# A nanobody against a Pseudonocardia CBS domain protein

The target is a CBS domain-containing protein from Pseudonocardia, possibly one domain of a longer chain. Its site spans strands, loops and a short stretch of helix, mixing hydrophobic and acidic side chains.

Target sequence: MPPMVESATPADPVKKIMAELVATVGYDESLRSVAQELVADEVGAVVVTSTGEPLGLISERDLVTVEATGGDLDTRQAADVMTTDLVTARREDSIESVGRLMLDAGVRHIVIKDGDDMVGLVSMRDVLAVLLEPPVSA

The binder is a 116-residue nanobody that starts as: EVQLQASGGGLVQAGGSLRLSCAASRSGLTFITMGWYRQAPGKQRELVASIKISGRTNYPDSVKGRFAISRDNAENTVYLQMNSLKPEDTAVYYCNTERAFGEEFWGQGTQVTVSS

The predicted pose of the binder on its target:
């Protein structure tokens, strides 16, 4: 869970809580390497890249699906499994709206964009941390 | 803007071969999946072959063993080698590419006609 320097509210822009240093793997890396990266970075998803260009996303849930369907983590590559039709939001979108987008789209991670560039990643856990903060007494 | 230019179609006798190619109009882009679809009159468009940036291919049973897809990532070009052609392969063939974030591009199509 990323540290929160200031209290965020659900109305605040998502850029306030997004992860800017995103864990990545190369498109031709094995799914075992993906699993190792998820564990090493203590994250639920990694961005798949080619020469720095983001191509897609692989989550823990994706790895579970591969295992459940008899896939081999050592022989399958990240590009074979990654989600390419990513659900995205703008850095100025509210945290609450990003959380609703996660629920409506059935995803636990949202890529944050600025124009055409990926600038961050937000997890459902990040949103929950904001929503579960005790309100300040009025 | 990305435009896809397909070529290599034409008329061929049954049992013959054709090689289709499709090149993207811009260099320097990364295409995750490239592929070929076809549509015969009165039928829905169907996948013929696809190839991921990893080199992993996919074919429906109707063409497996007869068609081979390949790609040149440096030239952003996808190829379809079609062997042992049958009259049933007669269709308009479309190339297709996918980039990140679900961005998808289609070519105009090239006619393949297989005479008996």
């Amino acid at each position: 869970m990323p540290p929160m320097v200031e209290s965020a509210t659900p109305a605040d822009p998502v850029k306030k809580i997004m992860a800017e240093l995103v864990a990545t793997v190369g498109y031709d890396e094995s799914l075992r390497s993906v699993a190792q990266e998820l564990v090493a970075d203590e994250v639920g998803a990694v961005v798949v890249t080619s020469t720095g260009e983001p191509l897609g996303l692989i989550s823990e849930r994706d790895l579970v699906t591969v295992e459940a369907t008899g896939g081999d983590l050592d022989t399958r590559q990240a590009a074979d499994v990654m989600t390419t039709d990513l659900v995205t939001a703008r850095r100025e979108d509210s945290i609450e709206s990003v959380g609703r987008l996660m629920l409506d789209a059935g995803v636990r991670h949202i890529v944050i964009k600025d124009g055409d560039d990926m600038v961050g990643l937000v997890s459902m856990r990040d949103v929950l941390a904001v929503l579960l903060e005790p309100p300040v007494s009025a | 803007e990305v435009q896809l230019q397909a070529s290599g179609g034409g008329l061929v006798q049954a049992g013959g071969s054709l090689r289709l190619s499709c090149a993207a109009s811009r260099s320097g882009l990364t295409f995750i999946t490239m592929g070929w679809y076809r549509q015969a009159p009165g039928k829905q468009r169907e996948l013929v072959a696809s190839i991921k940036i990893s080199g992993r291919t996919n074919y429906p049973d109707s063409v497996k063993g007869r068609f081979a897809i390949s790609r040149d990532n440096a030239e952003n070009t996808v190829y379809l080698q079609m062997n042992s052609l049958k009259p049933e392969d007669t269709a308009v063939y479309y190339c297709n590419t996918e980039r990140a974030f679900g961005e998808e591009f289609w070519g105009q199509g090239t006619q393949v006609t297989v005479s008996s």

All structures and binding effects here are computed, not measured. Numbering is sequential along each chain and follows no antibody scheme. Each variant mutates the template, meaning the best binder so far.

## CDR1 and CDR2 against the target's Leu55, Tyr27 and Asp80

Carrying Ile32 to Leu and Arg56 to His, the binder is predicted to bind less readily. In the template, Ile32 of CDR1 nestles among the target's Leu55, Met82 and Thr84, while Arg56 of CDR2 lies against target Asp80. Leucine's different branching may fit poorly, but the variant has no reliable pose to check. Neither mutation is kept.

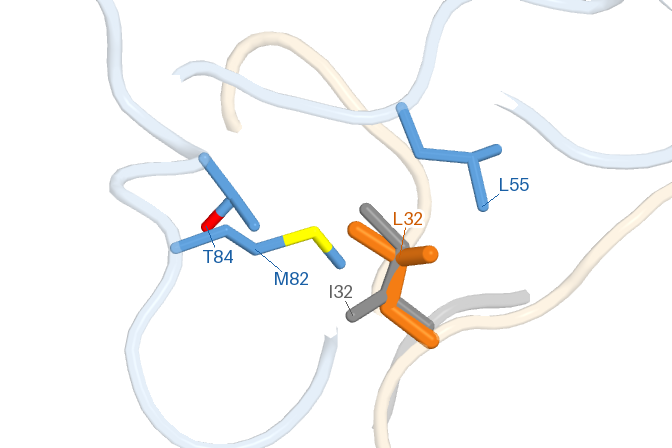
Ile32 to Leu beside target Leu55, Met82 and Thr84, with the old side chain gray, the new one orange and target residues blue. Only one of the repeated predictions is pictured each time, with dashes for its possible hydrogen bonds; only those that persist from model to model count as bonds in the text.

With Ile53 to Leu, the binder appears in the model to bind less tightly. Ile53 of CDR2 rests on the target's Tyr27, and the variant cannot be placed with confidence. Both side chains are hydrophobic and equally large, so shape probably matters. Ile53 stays.

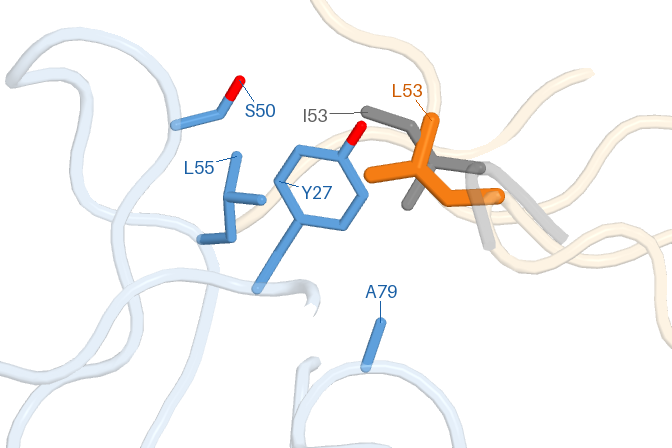
Ile53 to Leu, with target Tyr27, Ser50, Leu55 and Ala79.

Ile32 to Val with Gly102 to Val is a predicted loss for binding. The first shortens the side chain facing target Leu55 and Met82. The second adds bulk where the CDR3 backbone hydrogen-bonds to that of target Thr84. Either could explain the uncertain pose, and the template stands.

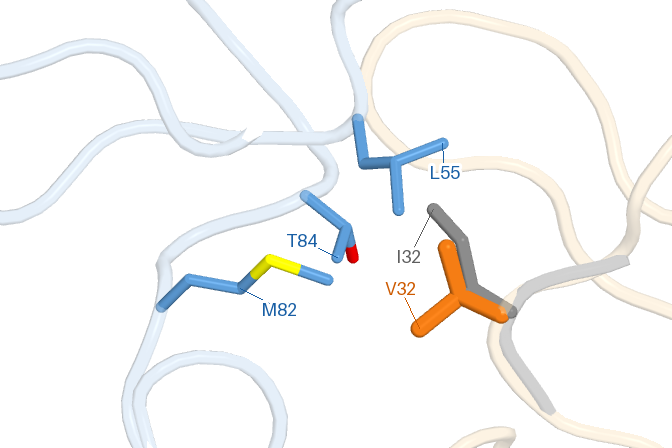
Ile32 to Val, laid onto the template's pose, with target Leu55, Met82 and Thr84.

The sequence containing Ser54 to Arg is predicted to bind far more loosely. Ser54 hydrogen-bonds to the target's Asp80. Arginine might seem a natural partner for aspartate, but no clear pose emerges, perhaps because it is too long for a gap that serine spans. Serine is retained.

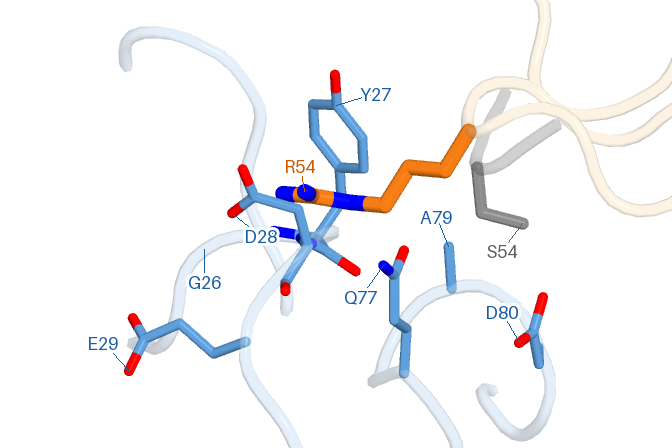
Ser54 to Arg, laid onto the template's pose, near target Tyr27, Gln77 and Asp80.

The variant combining Ile53 to Met, Ser54 to Met, Arg56 to Val and Ala100 to Val is computed to lower affinity. It replaces the CDR2 residues touching target Tyr27 and Asp80, including the hydrogen-bonding serine, and enlarges a CDR3 residue on target Leu55. Its placement is unresolved and no single mutation can be blamed. All are dropped.

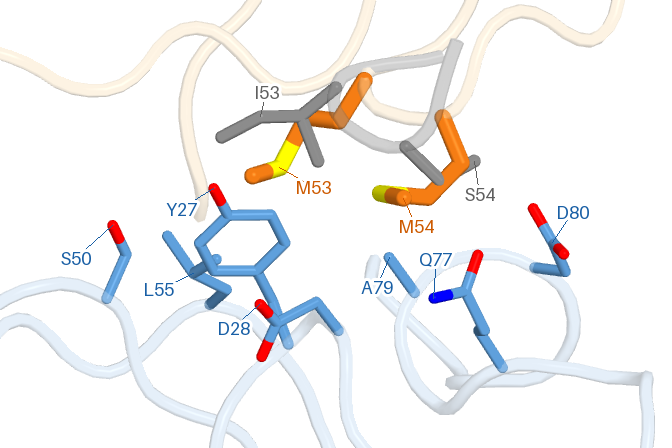
Ser54 to Met and Ile53 to Met, near target Tyr27, Gln77 and Asp80.

Setting Thr30 to Asn and Ile53 to Tyr against the template, the predicted advantage goes to the template. Thr30 of CDR1 hydrogen-bonds to target Glu53 and leans on target Leu55. Asparagine lacks threonine's methyl group, and tyrosine may crowd target Tyr27, though without a dependable pose both explanations are conjecture.

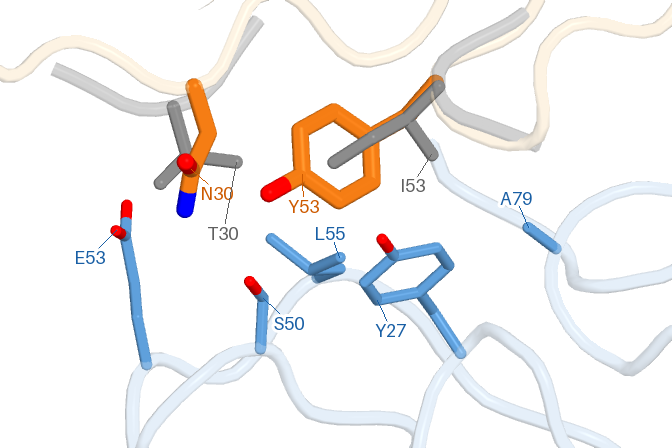
Ile53 to Tyr and Thr30 to Asn, laid onto the template's pose, near target Tyr27, Glu53 and Leu55.

Given Lys52 to Thr, the binder is expected to bind about as before. Lys52 of CDR2 lies along target Asp80 and hydrogen-bonds to its backbone, whereas threonine only grazes that residue. The bond therefore seems dispensable, but with nothing gained the template keeps lysine.

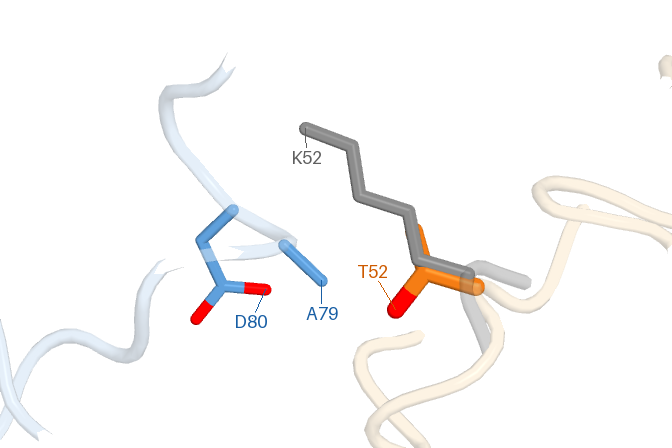
Lys52 to Thr, with target Ala79 and Asp80.

## The target's Leu86 patch and the surface around its Glu53

With Thr30 to Phe and Phe101 to Glu, modelled binding is far less tight. Phe101 of CDR3 sits against the target's Leu86, Thr88, Val111 and Lys113. Glutamate would bring a charge onto this largely nonpolar patch, while a ring at binder position 30 gives up the hydroxyl that bonds to target Glu53. No convincing pose remains, and both are discarded.

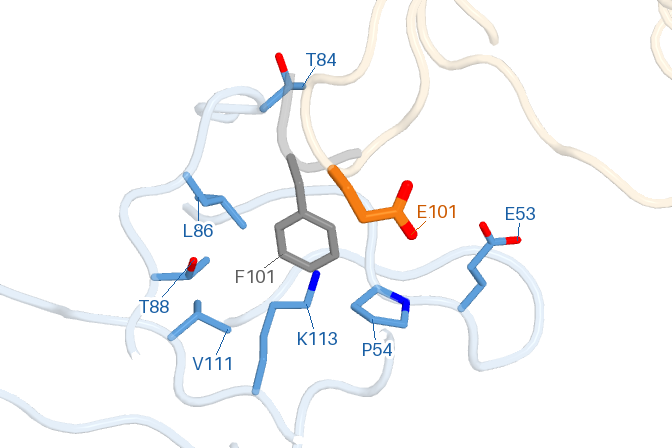
Phe101 to Glu, laid onto the template's pose, near target Leu86, Thr88, Val111 and Lys113.

Leu29 to Arg with Arg56 to His is a predicted gain for binding. Leu29 of CDR1 has no steady contact, but arginine forms a salt bridge with target Glu53. The binder's Arg99 loses its own bridge to that glutamate, while its Thr30 adds a backbone hydrogen bond there. His56 still touches target Asp80 and probably eases repulsion from target Arg76. Either mutation could be responsible, and both enter the template.

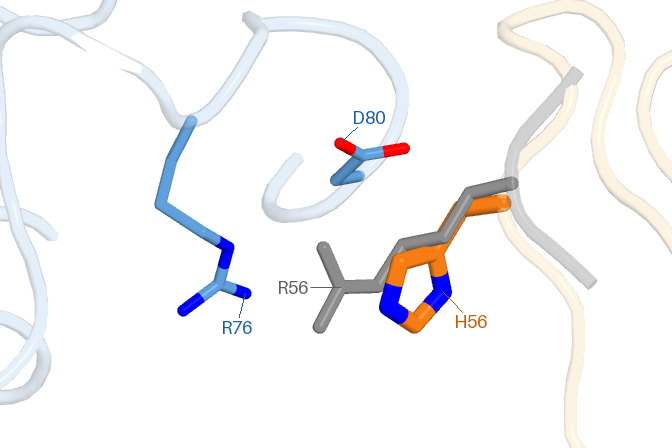
Arg56 to His, with target Arg76 and Asp80.

The sequence containing Gly28 to Ser is computed to bind more tightly. Glycine has no lasting contact and serine only brushes target Glu53, so contacts do not explain the gain. Serine may restrain CDR1, and it is carried forward.

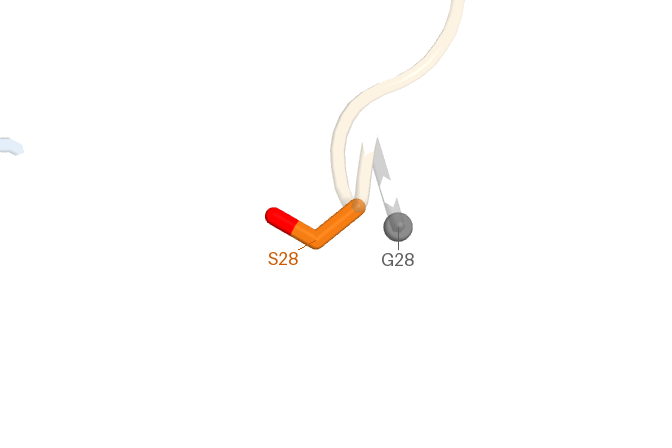
Gly28 to Ser, with no target residue close enough to draw.

## CDR3 along the target's Thr84, and the neighbouring loops

The variant with Glu98 to Met and Phe101 to Pro is predicted to lower affinity sharply. Glu98 hydrogen-bonds to target Thr84, and Phe101 pairs with the same residue backbone to backbone. Methionine lacks the carboxylate, and proline has neither an aromatic ring nor a backbone NH. These losses plausibly explain the ill-defined pose, and the template is unchanged.

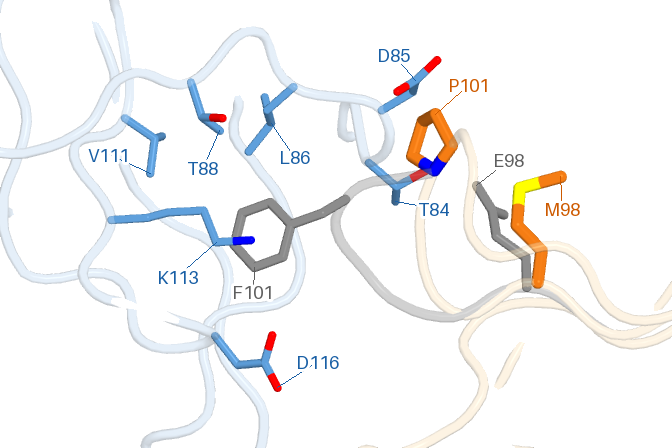
Phe101 to Pro and Glu98 to Met, laid onto the template's pose, near target Thr84, Leu86 and Val111.

Lys52 to Asp versus the template gives a large predicted advantage to the template. The variant has no trustworthy pose. Since threonine is tolerated here, losing lysine's hydrogen bond is an unlikely cause, and repulsion from target Asp80 fits better.

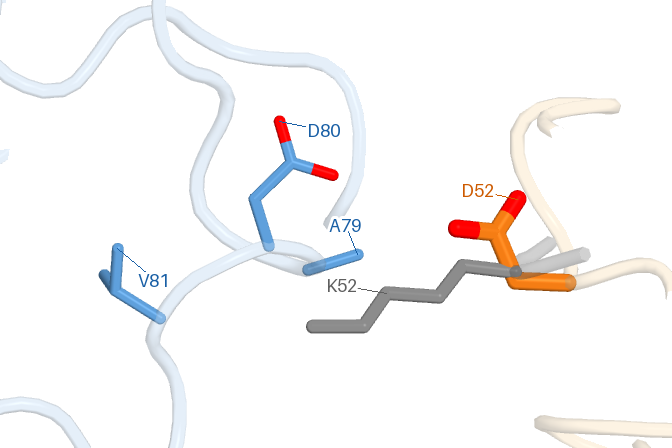
Lys52 to Asp, with target Ala79, Asp80 and Val81.

Bearing Ser28 to Thr and Thr30 to Tyr, the binder is expected to bind far less readily. Ser28 hardly reaches the target, whereas Thr30 lies close against target Glu53 and Leu55. A ring may not fit there, but the pose is uncertain and, like phenylalanine earlier, tyrosine arrives with another mutation. Neither change is adopted.

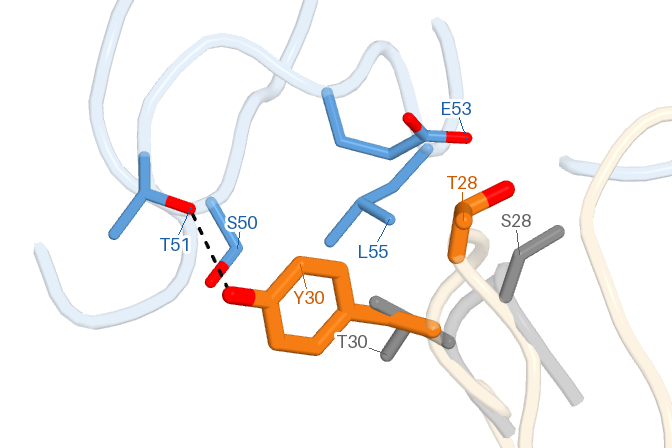
Thr30 to Tyr and Ser28 to Thr, with target Ser50, Thr51, Glu53 and Leu55.

With Ser28 to Gly, Lys52 to Gln, Phe101 to Arg and Gly102 to Tyr, the modelled binder holds far less tightly. This undoes the favorable serine, alters a contact with target Asp80, takes the ring off the target's Leu86 patch and adds bulk beside its Thr84. The complex is too uncertain to describe and the effects cannot be separated. The template remains.

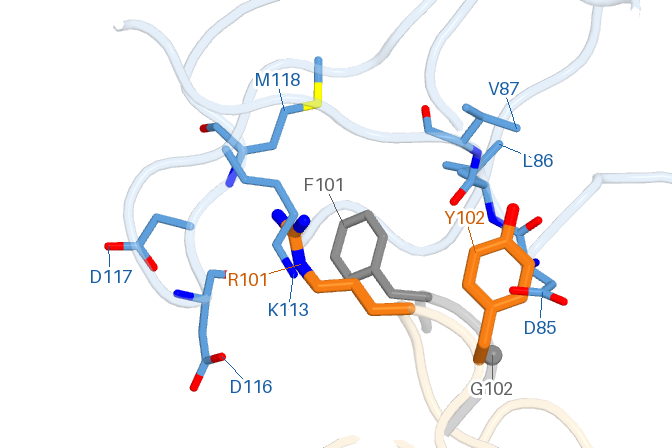
Phe101 to Arg and Gly102 to Tyr, laid onto the template's pose, near target Asp85, Leu86, Lys113 and Asp116.

Combining Asn58 to Asp, Ala100 to Leu, Gly102 to Asn and Glu103 to Leu is a computed gain for binding. Ala100 touches only target Leu55, while leucine also reaches the target's Pro54 and Met118. Asn102 replaces glycine's backbone pairing with another hydrogen bond to target Thr84 and rests against target Asp85. Leu103 meets target Asp116, which glutamate did not engage and may have repelled. Binder position 58 has no steady contact before or after.

Elsewhere, the binder's Arg29 gains a salt bridge to target Asp117, and its Arg99 and Phe101 reach target Asp116. Its Lys52 and Glu98 lose their hydrogen bonds, and its Ser54 loses contact with target Gln77. The broader CDR3 footprint seems to outweigh these losses, and all four mutations join the template.

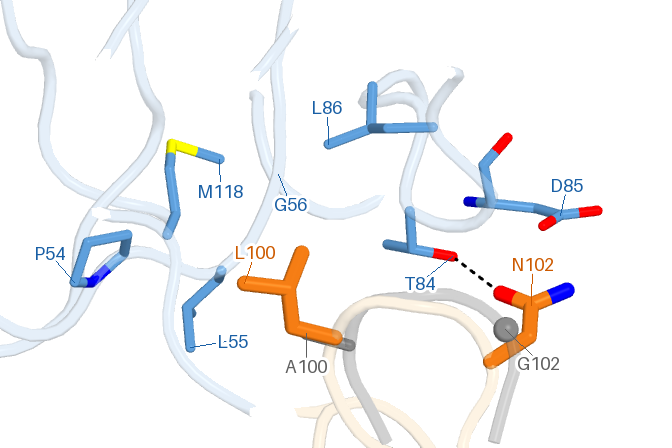
Ala100 to Leu and Gly102 to Asn, near target Pro54, Leu55, Thr84, Asp85 and Met118.

The sequence containing Thr30 to Val and His56 to Leu is predicted to bind more tightly. Valine, shaped like threonine, gives up the side-chain hydrogen bond to target Glu53 but keeps the backbone one, and fits against the target's Ser50, Glu53 and Leu55. His56 by now hydrogen-bonds to target Asp80, which leucine scarcely touches. Better nonpolar packing may repay the lost bonds, though neither mutation is tested alone. Both are kept.

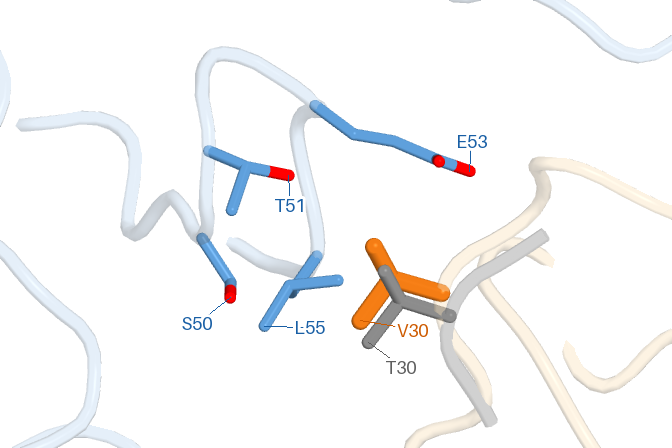
Thr30 to Val, with target Ser50, Thr51, Glu53 and Leu55.

## The whole interface

This last variant is the best overall, with a confidently modelled interface and far better predicted binding than the start. It carries Ser28, Arg29, Val30, Leu56, Asp58, Leu100, Asn102 and Leu103.

Final sequence: EVQLQASGGGLVQAGGSLRLSCAASRSSRVFITMGWYRQAPGKQRELVASIKISGLTDYPDSVKGRFAISRDNAENTVYLQMNSLKPEDTAVYYCNTERLFNLEFWGQGTQVTVSS

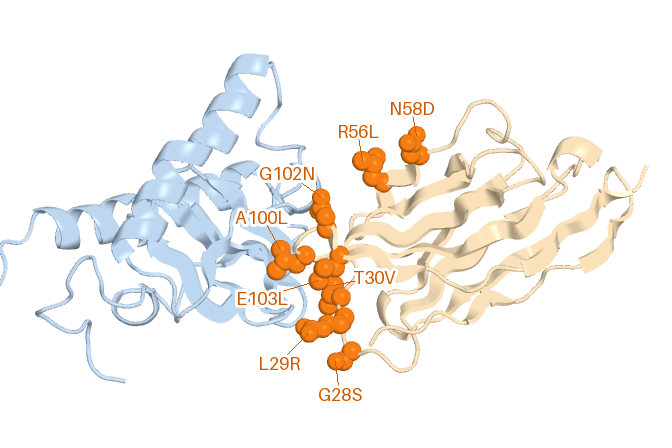
The final complex, with the target pale blue, the binder pale orange and side chains that differ from the start as orange spheres.

The predictions favor a hydrophobic center with well-matched shapes: the binder's Val30, Ile32 and Leu100 around target Leu55, its Ile53 on target Tyr27, and its Phe101 on the target's Leu86 patch, with its backbone paired to target Thr84. Around that center they favor partners suited to an acidic, polar rim: binder Arg29 bridging target Glu53 and Asp117, a small Ser54 bonding to target Asp80, Asn102 bonding to target Thr84, and an uncharged Leu103 beside target Asp116. The binder's Arg99 again bridges to target Glu53 in the final model, and its Ser28 helps for reasons the contacts leave open.

On the binder, the predictions most clearly disfavor aspartate at 52, leucine at 53 and arginine at 54. On the weaker evidence of combined mutations, they also discourage aromatic rings at 30 and replacing Ile32 or Phe101.